# Fitting a nanobody to a bacterial response regulator

How does a binder cover a greasy helix without stranding the charges around it? This site on a bacterial response regulator sets exposed leucines beside glutamates and an arginine, which need water or a polar partner. Every structure and every effect on binding described here is computed rather than measured.

Target sequence: MAHILVIDDEPLVRELLKALLESAGHQVTVAADGDAGIAEYRRRPADLVLTDLIMPGKEGIETIRELVQGYPGIKIIAISGGGRLDPHGYLGLAHKLGAARTLAKPFERRELLDTVAELLAE

Starting nanobody: QVQLAESGGGLVQPGGSLRLSCSASGGTFIDYVFGWYRQAPGKQRELVASILDGVEVRTNYADSVKGRFTISRDNVEKRVYLEMNNLKPEDTAVYYCNALNLRGSYWGQGTQVTVSS

Folding the sequences together gives this model.
Amino acid sequence: MAHILVIDDEPLVRELLKALLESAGHQVTVAADGDAGIAEYRRRPADLVLTDLIMPGKEGIETIRELVQGYPGIKIIAISGGGRLDPHGYLGLAHKLGAARTLAKPFERRELLDTVAELLAE
Amino acid sequence: QVQLAESGGGLVQPGGSLRLSCSASGGTFIDYVFGWYRQAPGKQRELVASILDGVEVRTNYADSVKGRFTISRDNVEKRVYLEMNNLKPEDTAVYYCNALNLRGSYWGQGTQVTVSS
Repeated sequence: MAHILVIDDEPLVRELLKALLESAGHQVTVAADGDAGIAEYRRRPADLVLTDLIMPGKEGIETIRELVQGYPGIKIIAISGGGRLDPHGYLGLAHKLGAARTLAKPFERRELLDTVAELLAE
Repeated sequence: QVQLAESGGGLVQPGGSLRLSCSASGGTFIDYVFGWYRQAPGKQRELVASILDGVEVRTNYADSVKGRFTISRDNVEKRVYLEMNNLKPEDTAVYYCNALNLRGSYWGQGTQVTVSS
């Protein structure tokens, strides 16, 4: 059981991810954008952060940068926001900024849950 | 991929009731989380209600509609419903059905709900 923070600007995506992660026995906190996610992490640090990269306002790349600067050792999974973006550019930038894992949409439920479990076990 | 069509909107007096229906075709109905969103003129689109069918059915509602609106789904008929009771002028908006899974997000064309004296 771990505490996971989910950052995504789409309300139904937040509810889907929350339900999936809770069904695996995790405690989930949600945030609608990068600024809210950073504030929530500061208030209650999570064991893992799951963030979408493509968001209006503070984008996921900026969110990752700030979290890694403020919290060395933070565990972050970055999710790609769309199938039309360059996956290599997205993966390379998220990794360079400190994301421990990346997930490109579309992905399966099992892939998400396995990636979370692997990162938590480190 | 799923296609969605909303129906049941219309003009209603304050205090009245409406039932919106969203039919889903294509795709695998049970794989989706469904939501009803609304957008009033000059406002951002907002999630009104959501329903996820897993081991247990999970529903969520916006605070502005709790106790008045009820979302439900019928997996046999492949429909999602929004029962709207005690309607207020503030509920006037275009209502959209949304289906979401890990592979994508799909929207209907919307149905107008107008609450006017």

Numbering is sequential along each chain, not by an antibody scheme. All substitutions are in the binder, and each round modifies the running best, initially the starting nanobody.

## Round 1: S50V

S50 in CDR2 grazes target L12 and E15. Would S50V be expected to raise or lower binding?

Prediction: Lower it sharply, most likely. No reliable pose emerges. Perhaps a branched, nonpolar side chain fits poorly beside the target's glutamate.

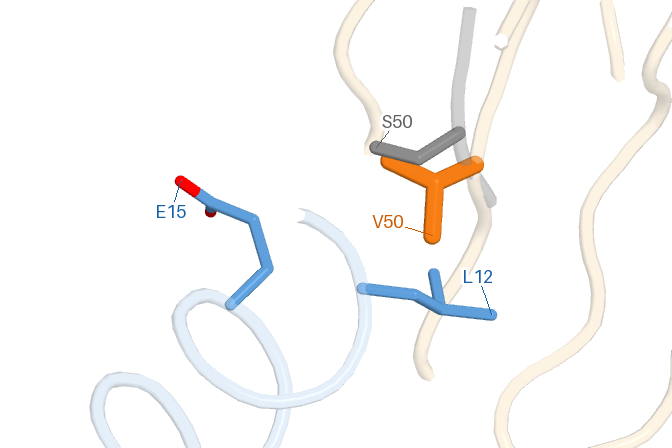
S50V near target L12 and E15, with the old side chain gray, the new one orange and target residues blue. Each close-up shows one of several predicted models, with close polar atoms joined by dashes; some don't hold up in repeat predictions, and the text doesn't count them.

## Round 2: F34I

F34 in CDR1 only brushes target L12. Could you tell me whether F34I improves affinity?

Prediction: Yes, affinity improves, and F34I is kept. I34 remains a marginal contact, but binder framework residues Y37 and L47 now rest against target L12, suggesting an indirect benefit.

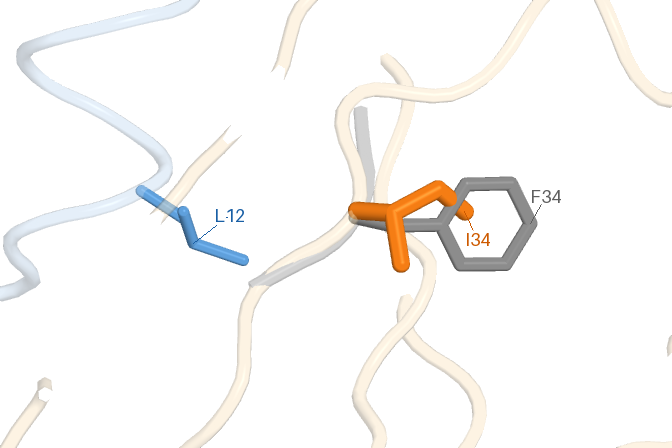
F34I beside target L12.

## Round 3: R103K

R103 in CDR3 forms a salt bridge with target E108. Does R103K reduce binding?

Prediction: No, binding roughly holds. Lysine preserves the bridge, so either positive side chain seems adequate, although binder L52 loses its packing against target A19. The running best keeps R103.

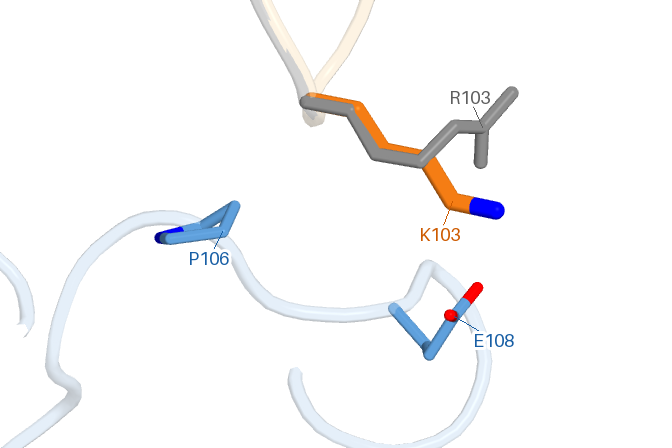
R103K with target P106 and E108.

## Round 4: L102V

L102 in CDR3 nestles among target L16, L20, F107 and R109. Would L102V make binding worse or better?

Prediction: Much worse. The binder has no dependable placement, possibly because valine is too short to fill this largely hydrophobic patch.

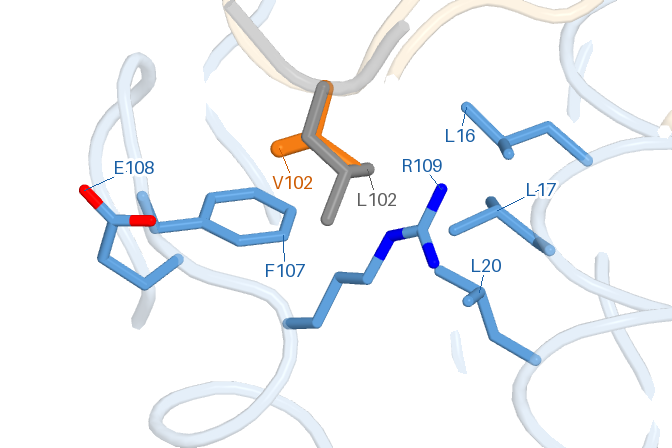
L102V among target L16, L20, F107 and R109.

## Round 5: L52F

L52 in CDR2 lies against target A19. Does L52F compromise binding?

Prediction: No, binding is about the same. The ring reaches target L16 as well as A19, but the added contact brings no clear gain. The running best keeps L52.

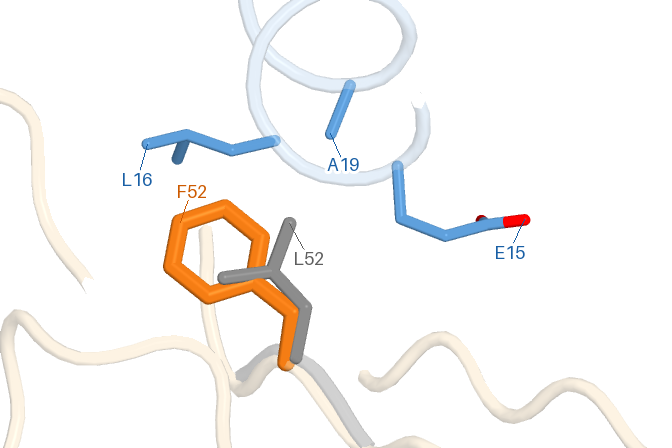
L52F near target E15, L16 and A19.

## Round 6: L100Y, N101L, L102Y

In CDR3, L100 covers target L12, V13 and L16, N101 skims target L16, and L102 occupies the patch around target F107. Would L100Y, N101L and L102Y together raise or lower binding?

Prediction: Most likely lower it greatly. No convincing complex forms. The tyrosines may be too bulky and polar here, though no single substitution can be blamed.

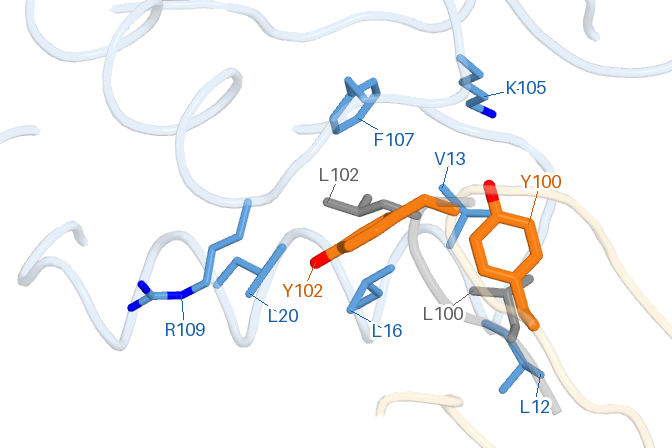
L100Y and L102Y with target L12, V13, L16, L20 and F107.

## Round 7: Y32F

Y32 in CDR1 has no lasting contact with the target. Does Y32F improve affinity?

Prediction: No, affinity is essentially steady, and Y32 stays. F32 also makes no regular contact, so the hydroxyl seems unimportant. Elsewhere, binder L52 eases off target A19.

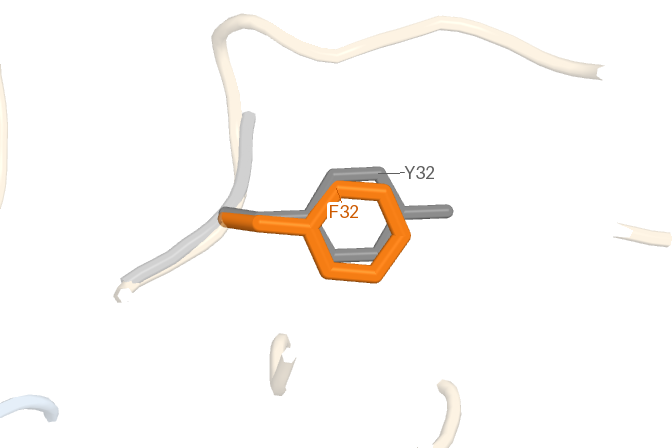
Y32F, with no target residue close enough to draw.

## Round 8: N101A

N101 makes only glancing contact with target L16. Does N101A reduce binding?

Prediction: Yes, severely, leaving no trustworthy pose. So light a contact does not explain the loss. Asparagine may help shape CDR3 between its two interface leucines.

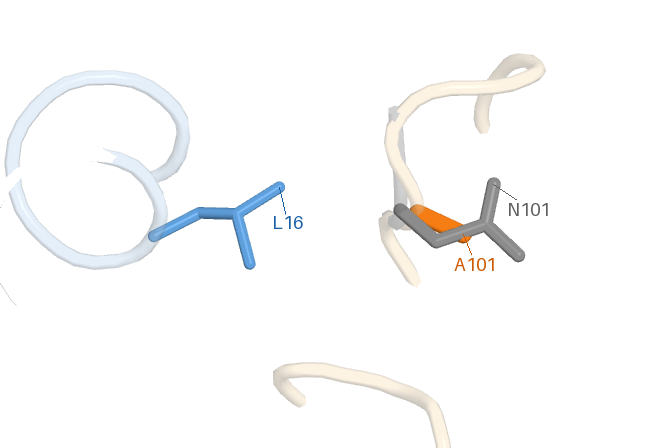
N101A beside target L16.

## Round 9: V33Y, N101L, L102R

V33 in CDR1 rests on target L12, N101 grazes target L16, and L102 meets target L16, L20, F107 and R109. Hypothetically, would V33Y, N101L and L102R make binding worse or better?

Prediction: Far worse, with no credible pose. A positive charge beside target R109 is one plausible cause, but the bulky tyrosine or the missing asparagine could also matter.

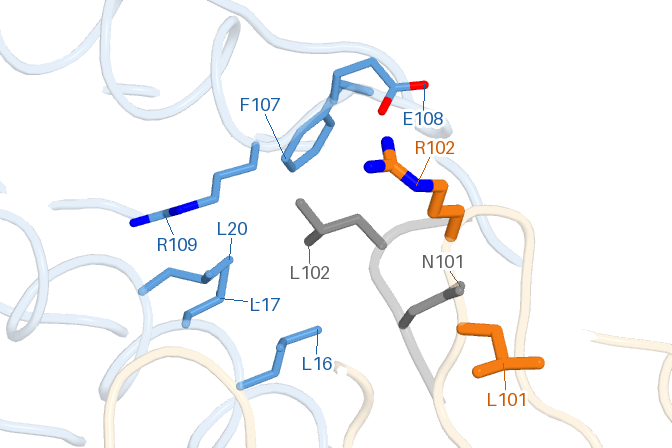
L102R and N101L laid onto the earlier design's pose, near target L16, L20, F107 and R109.

## Round 10: V33I

V33 packs against target L12. Does V33I compromise binding?

Prediction: It doesn't; it strengthens it, and V33I joins F34I in the running best. I33 spans target L12, E15 and L16, so its extra carbon probably fills spare room. Binder Y37 gains a hydrogen bond to the target's L12 backbone and binder R103 settles against target P106, while binder L52 loosens from target A19.

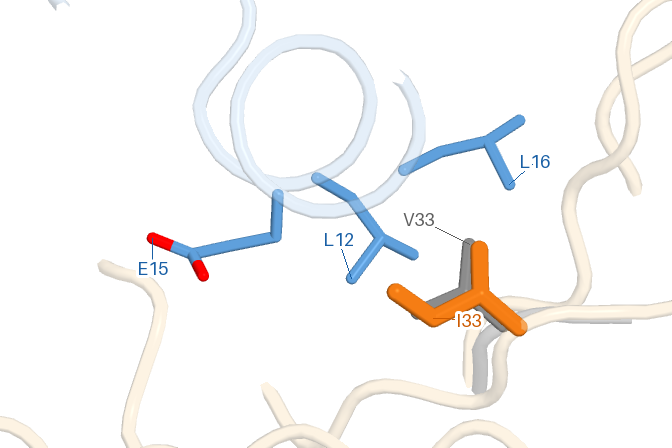
V33I with target L12, E15 and L16.

## Round 11: L100F, R103Y

L100 covers target L12, V13 and L16, while R103 leans on target P106 and pairs with E108. Should L100F with R103Y raise or lower binding?

Prediction: Lower it steeply, most likely. The pose becomes uncertain. Tyrosine cannot form the salt bridge and phenylalanine may crowd the helix, but their effects are not separated.

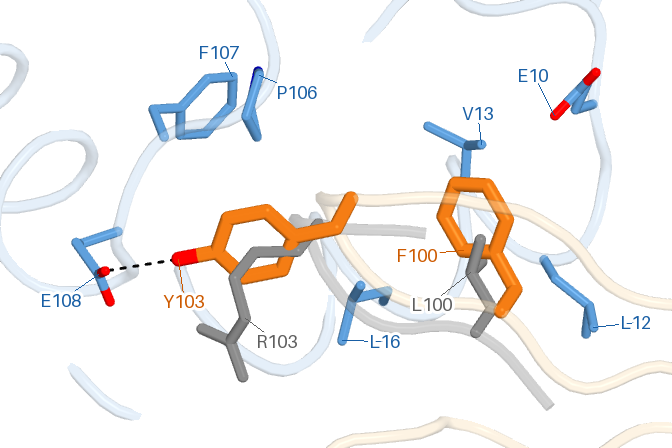
L100F and R103Y near target L12, V13, L16, P106 and E108.

## Round 12: I33L, R58I, L100I

I33 and L100 both contact target L12 and L16. R58 in CDR2 lies on target A19 and forms a salt bridge with E22. Do I33L, R58I and L100I improve affinity?

Prediction: No, affinity drops heavily, and no reliable pose remains. The lost charge, the altered branching at the two hydrophobic positions, or both could be responsible.

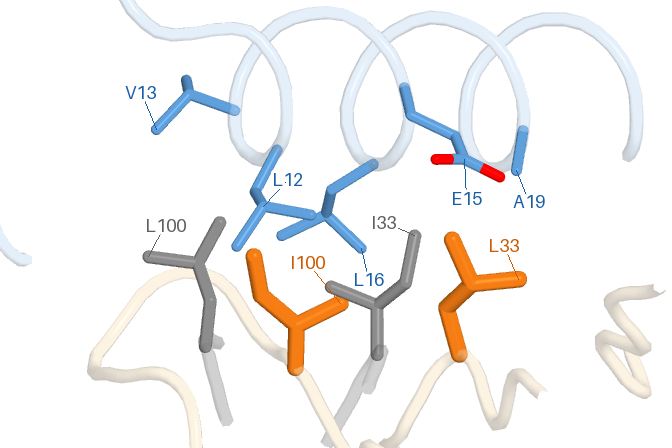
L100I and I33L with target L12, V13, E15 and L16.

## Round 13: I34G, L100I, L102R

I34 brushes target L12, L100 covers target L12, V13 and L16, and L102 sits by target L20 and F107. Do I34G, L100I and L102R reduce binding?

Prediction: Yes, greatly. G34 and I100 keep the old contacts, and binder Y32 picks up target L16. However, R102 merely skims target P106 and E108, and binder R103 loses its hold on both. Arginine seems ill suited to the hydrophobic patch, though its effect is not isolated.

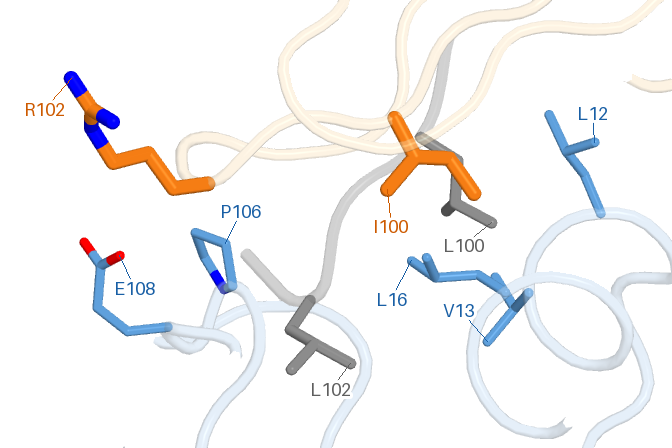
L102R and L100I near target L12, L16, P106 and E108, with the old binder laid onto the new pose.

## Round 14: L52F, G54L

In CDR2, L52 now only grazes target L16 and A19, and G54 has no steady partner. Would L52F with G54L make binding worse or better?

Prediction: Better, and both are carried forward. F52 covers target L16, A19 and L20, while L54 reaches target A19, L20 and S23, probably burying more of the helix. L52F alone is neutral in an earlier background, which points to G54L or to the pairing.

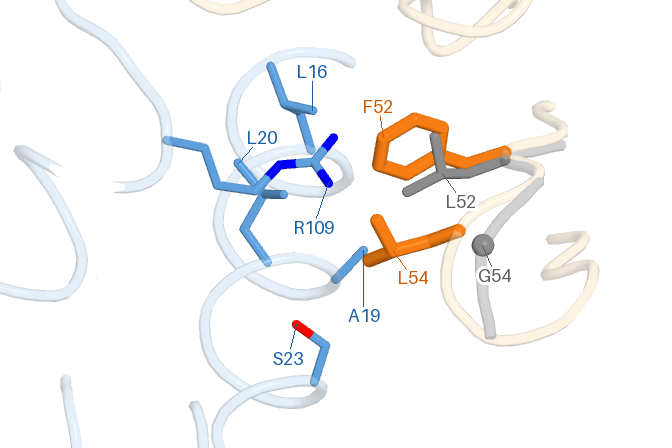
L52F and G54L along target L16, A19, L20 and S23.

## Round 15: I34M, S50I, V55H

I34 lightly touches target L12, S50 skims target L12 and E15, and V55 in CDR2 brushes target S23. Do I34M, S50I and V55H compromise binding?

Prediction: Yes, badly, and the binder finds no convincing position. S50I resembles the unfavorable S50V, but the other substitutions may contribute.

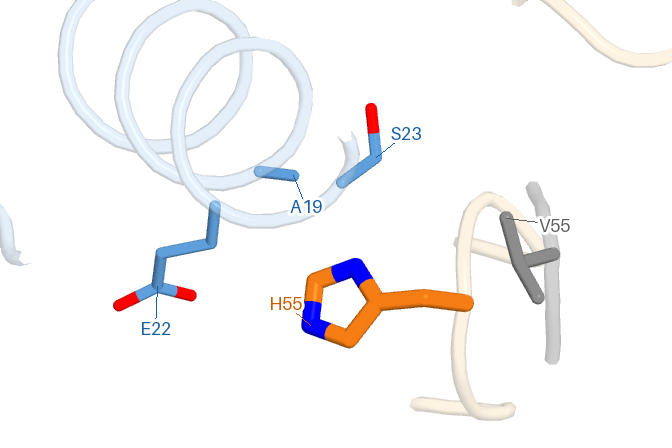
V55H near target A19, E22 and S23.

## Round 16: I30S

I30 in CDR1 makes no persistent target contact. Relative to the running best, would I30S raise or lower binding?

Prediction: Neither; binding likely changes little. S30 has no steady partner either, consistent with a position outside the interface. I30 stays.

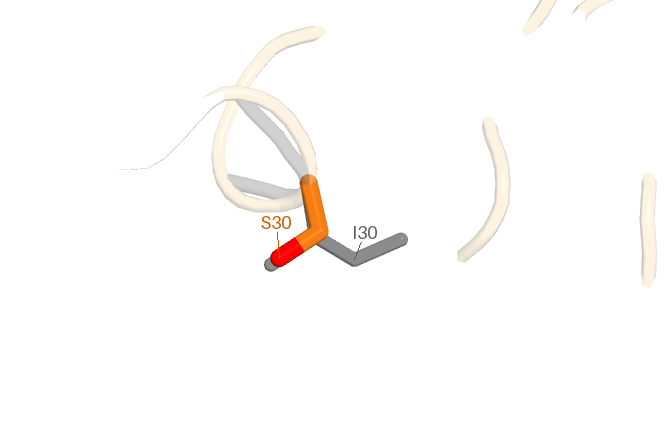
I30S, with no target residue near enough to show.

## Round 17: I33L, S50W, L102F

I33 spans target L12, E15 and L16, S50 grazes the first two, and L102 meets target L16, L20, F107 and R109. Can you tell whether I33L, S50W and L102F improve affinity?

Prediction: No, affinity falls sharply, despite new contacts. W50 presses on target L12 and E15, F102 reaches target L17 and L112, binder D31 pairs with target R109, and binder V55 meets target S23. Meanwhile, L33 misses target E15, binder Y37 loses its hydrogen bond, and binder L47 and F52 release target P11 and L20, respectively. The large rings may push the interface out of register.

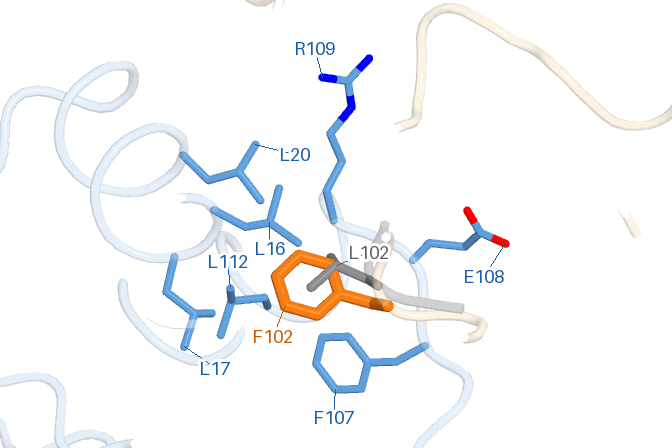
L102F among target L16, L17, L20, F107 and L112.

## Round 18: F52L, R58K

F52 covers target L16, A19 and L20, while R58 rests on target A19 and pairs with E22. Do F52L and R58K reduce binding?

Prediction: Yes, they reduce it. L52 retains only target L16, and K58 only the salt bridge. Binder S50 gains a hydrogen bond to target E15, but binder Y37 loses its own and binder L54 slips from target S23. Thinner coverage of the helix is a likely cause.

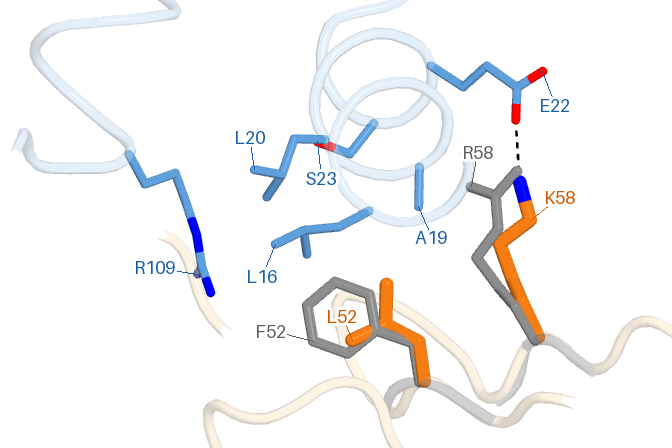
F52L and R58K with target L16, A19, L20 and E22.

## Round 19: T28D, R103K, G104D

T28 in CDR1 and G104 in CDR3 lack steady target contacts, while R103 engages target P106 and E108. Would T28D, R103K and G104D make binding worse or better?

Prediction: Better, and all three are kept. K103 preserves both contacts, and binder D31 gains a salt bridge with target R109. Neither new aspartate engages the target consistently, so the contacts do not reveal which substitution helps.

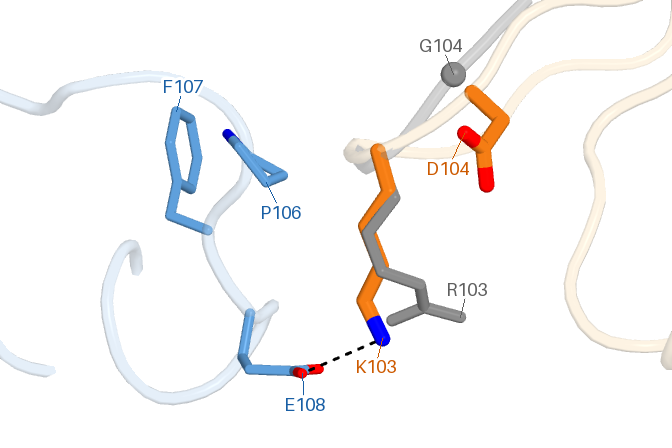
R103K and G104D near target P106, F107 and E108.

## What this target wants from a binder

The overall best carries T28D, V33I, F34I, L52F, G54L, R103K and G104D, and is predicted to bind far better than the start.

Final sequence: QVQLAESGGGLVQPGGSLRLSCSASGGDFIDYIIGWYRQAPGKQRELVASIFDLVEVRTNYADSVKGRFTISRDNVEKRVYLEMNNLKPEDTAVYYCNALNLKDSYWGQGTQVTVSS

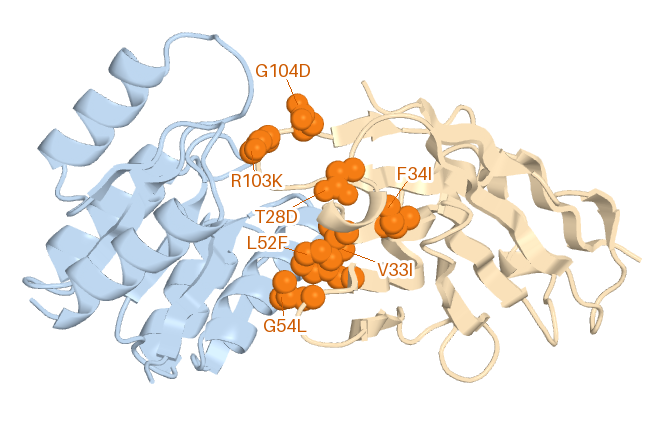
The final complex, with the target pale blue, the binder pale orange and side chains that differ from the start as orange spheres.

The predictions favor closely fitted hydrophobic coverage of the target helix. Binder I33, Y37, L47, N98 and L100 surround target L12, with isoleucine at binder position 34 apparently helping indirectly. Binder F52 and L54 extend the cover over target A19 and L20, and binder L102 fills the patch beside target F107.

Around that core, they favor matched polar partners: binder D31 for target R109, R58 for target E22, N60 for target E15, and lysine or arginine at 103 for target E108.

They disfavor valine at binder positions 50 and 102 and alanine at 101, each costly alone. Combinations that enlarge binder S50, replace L100, put a ring or a charge at 102, or remove the positive charge at 58 or 103 also fare poorly, although individual blame is uncertain. Extra contacts alone do not ensure stronger predicted binding.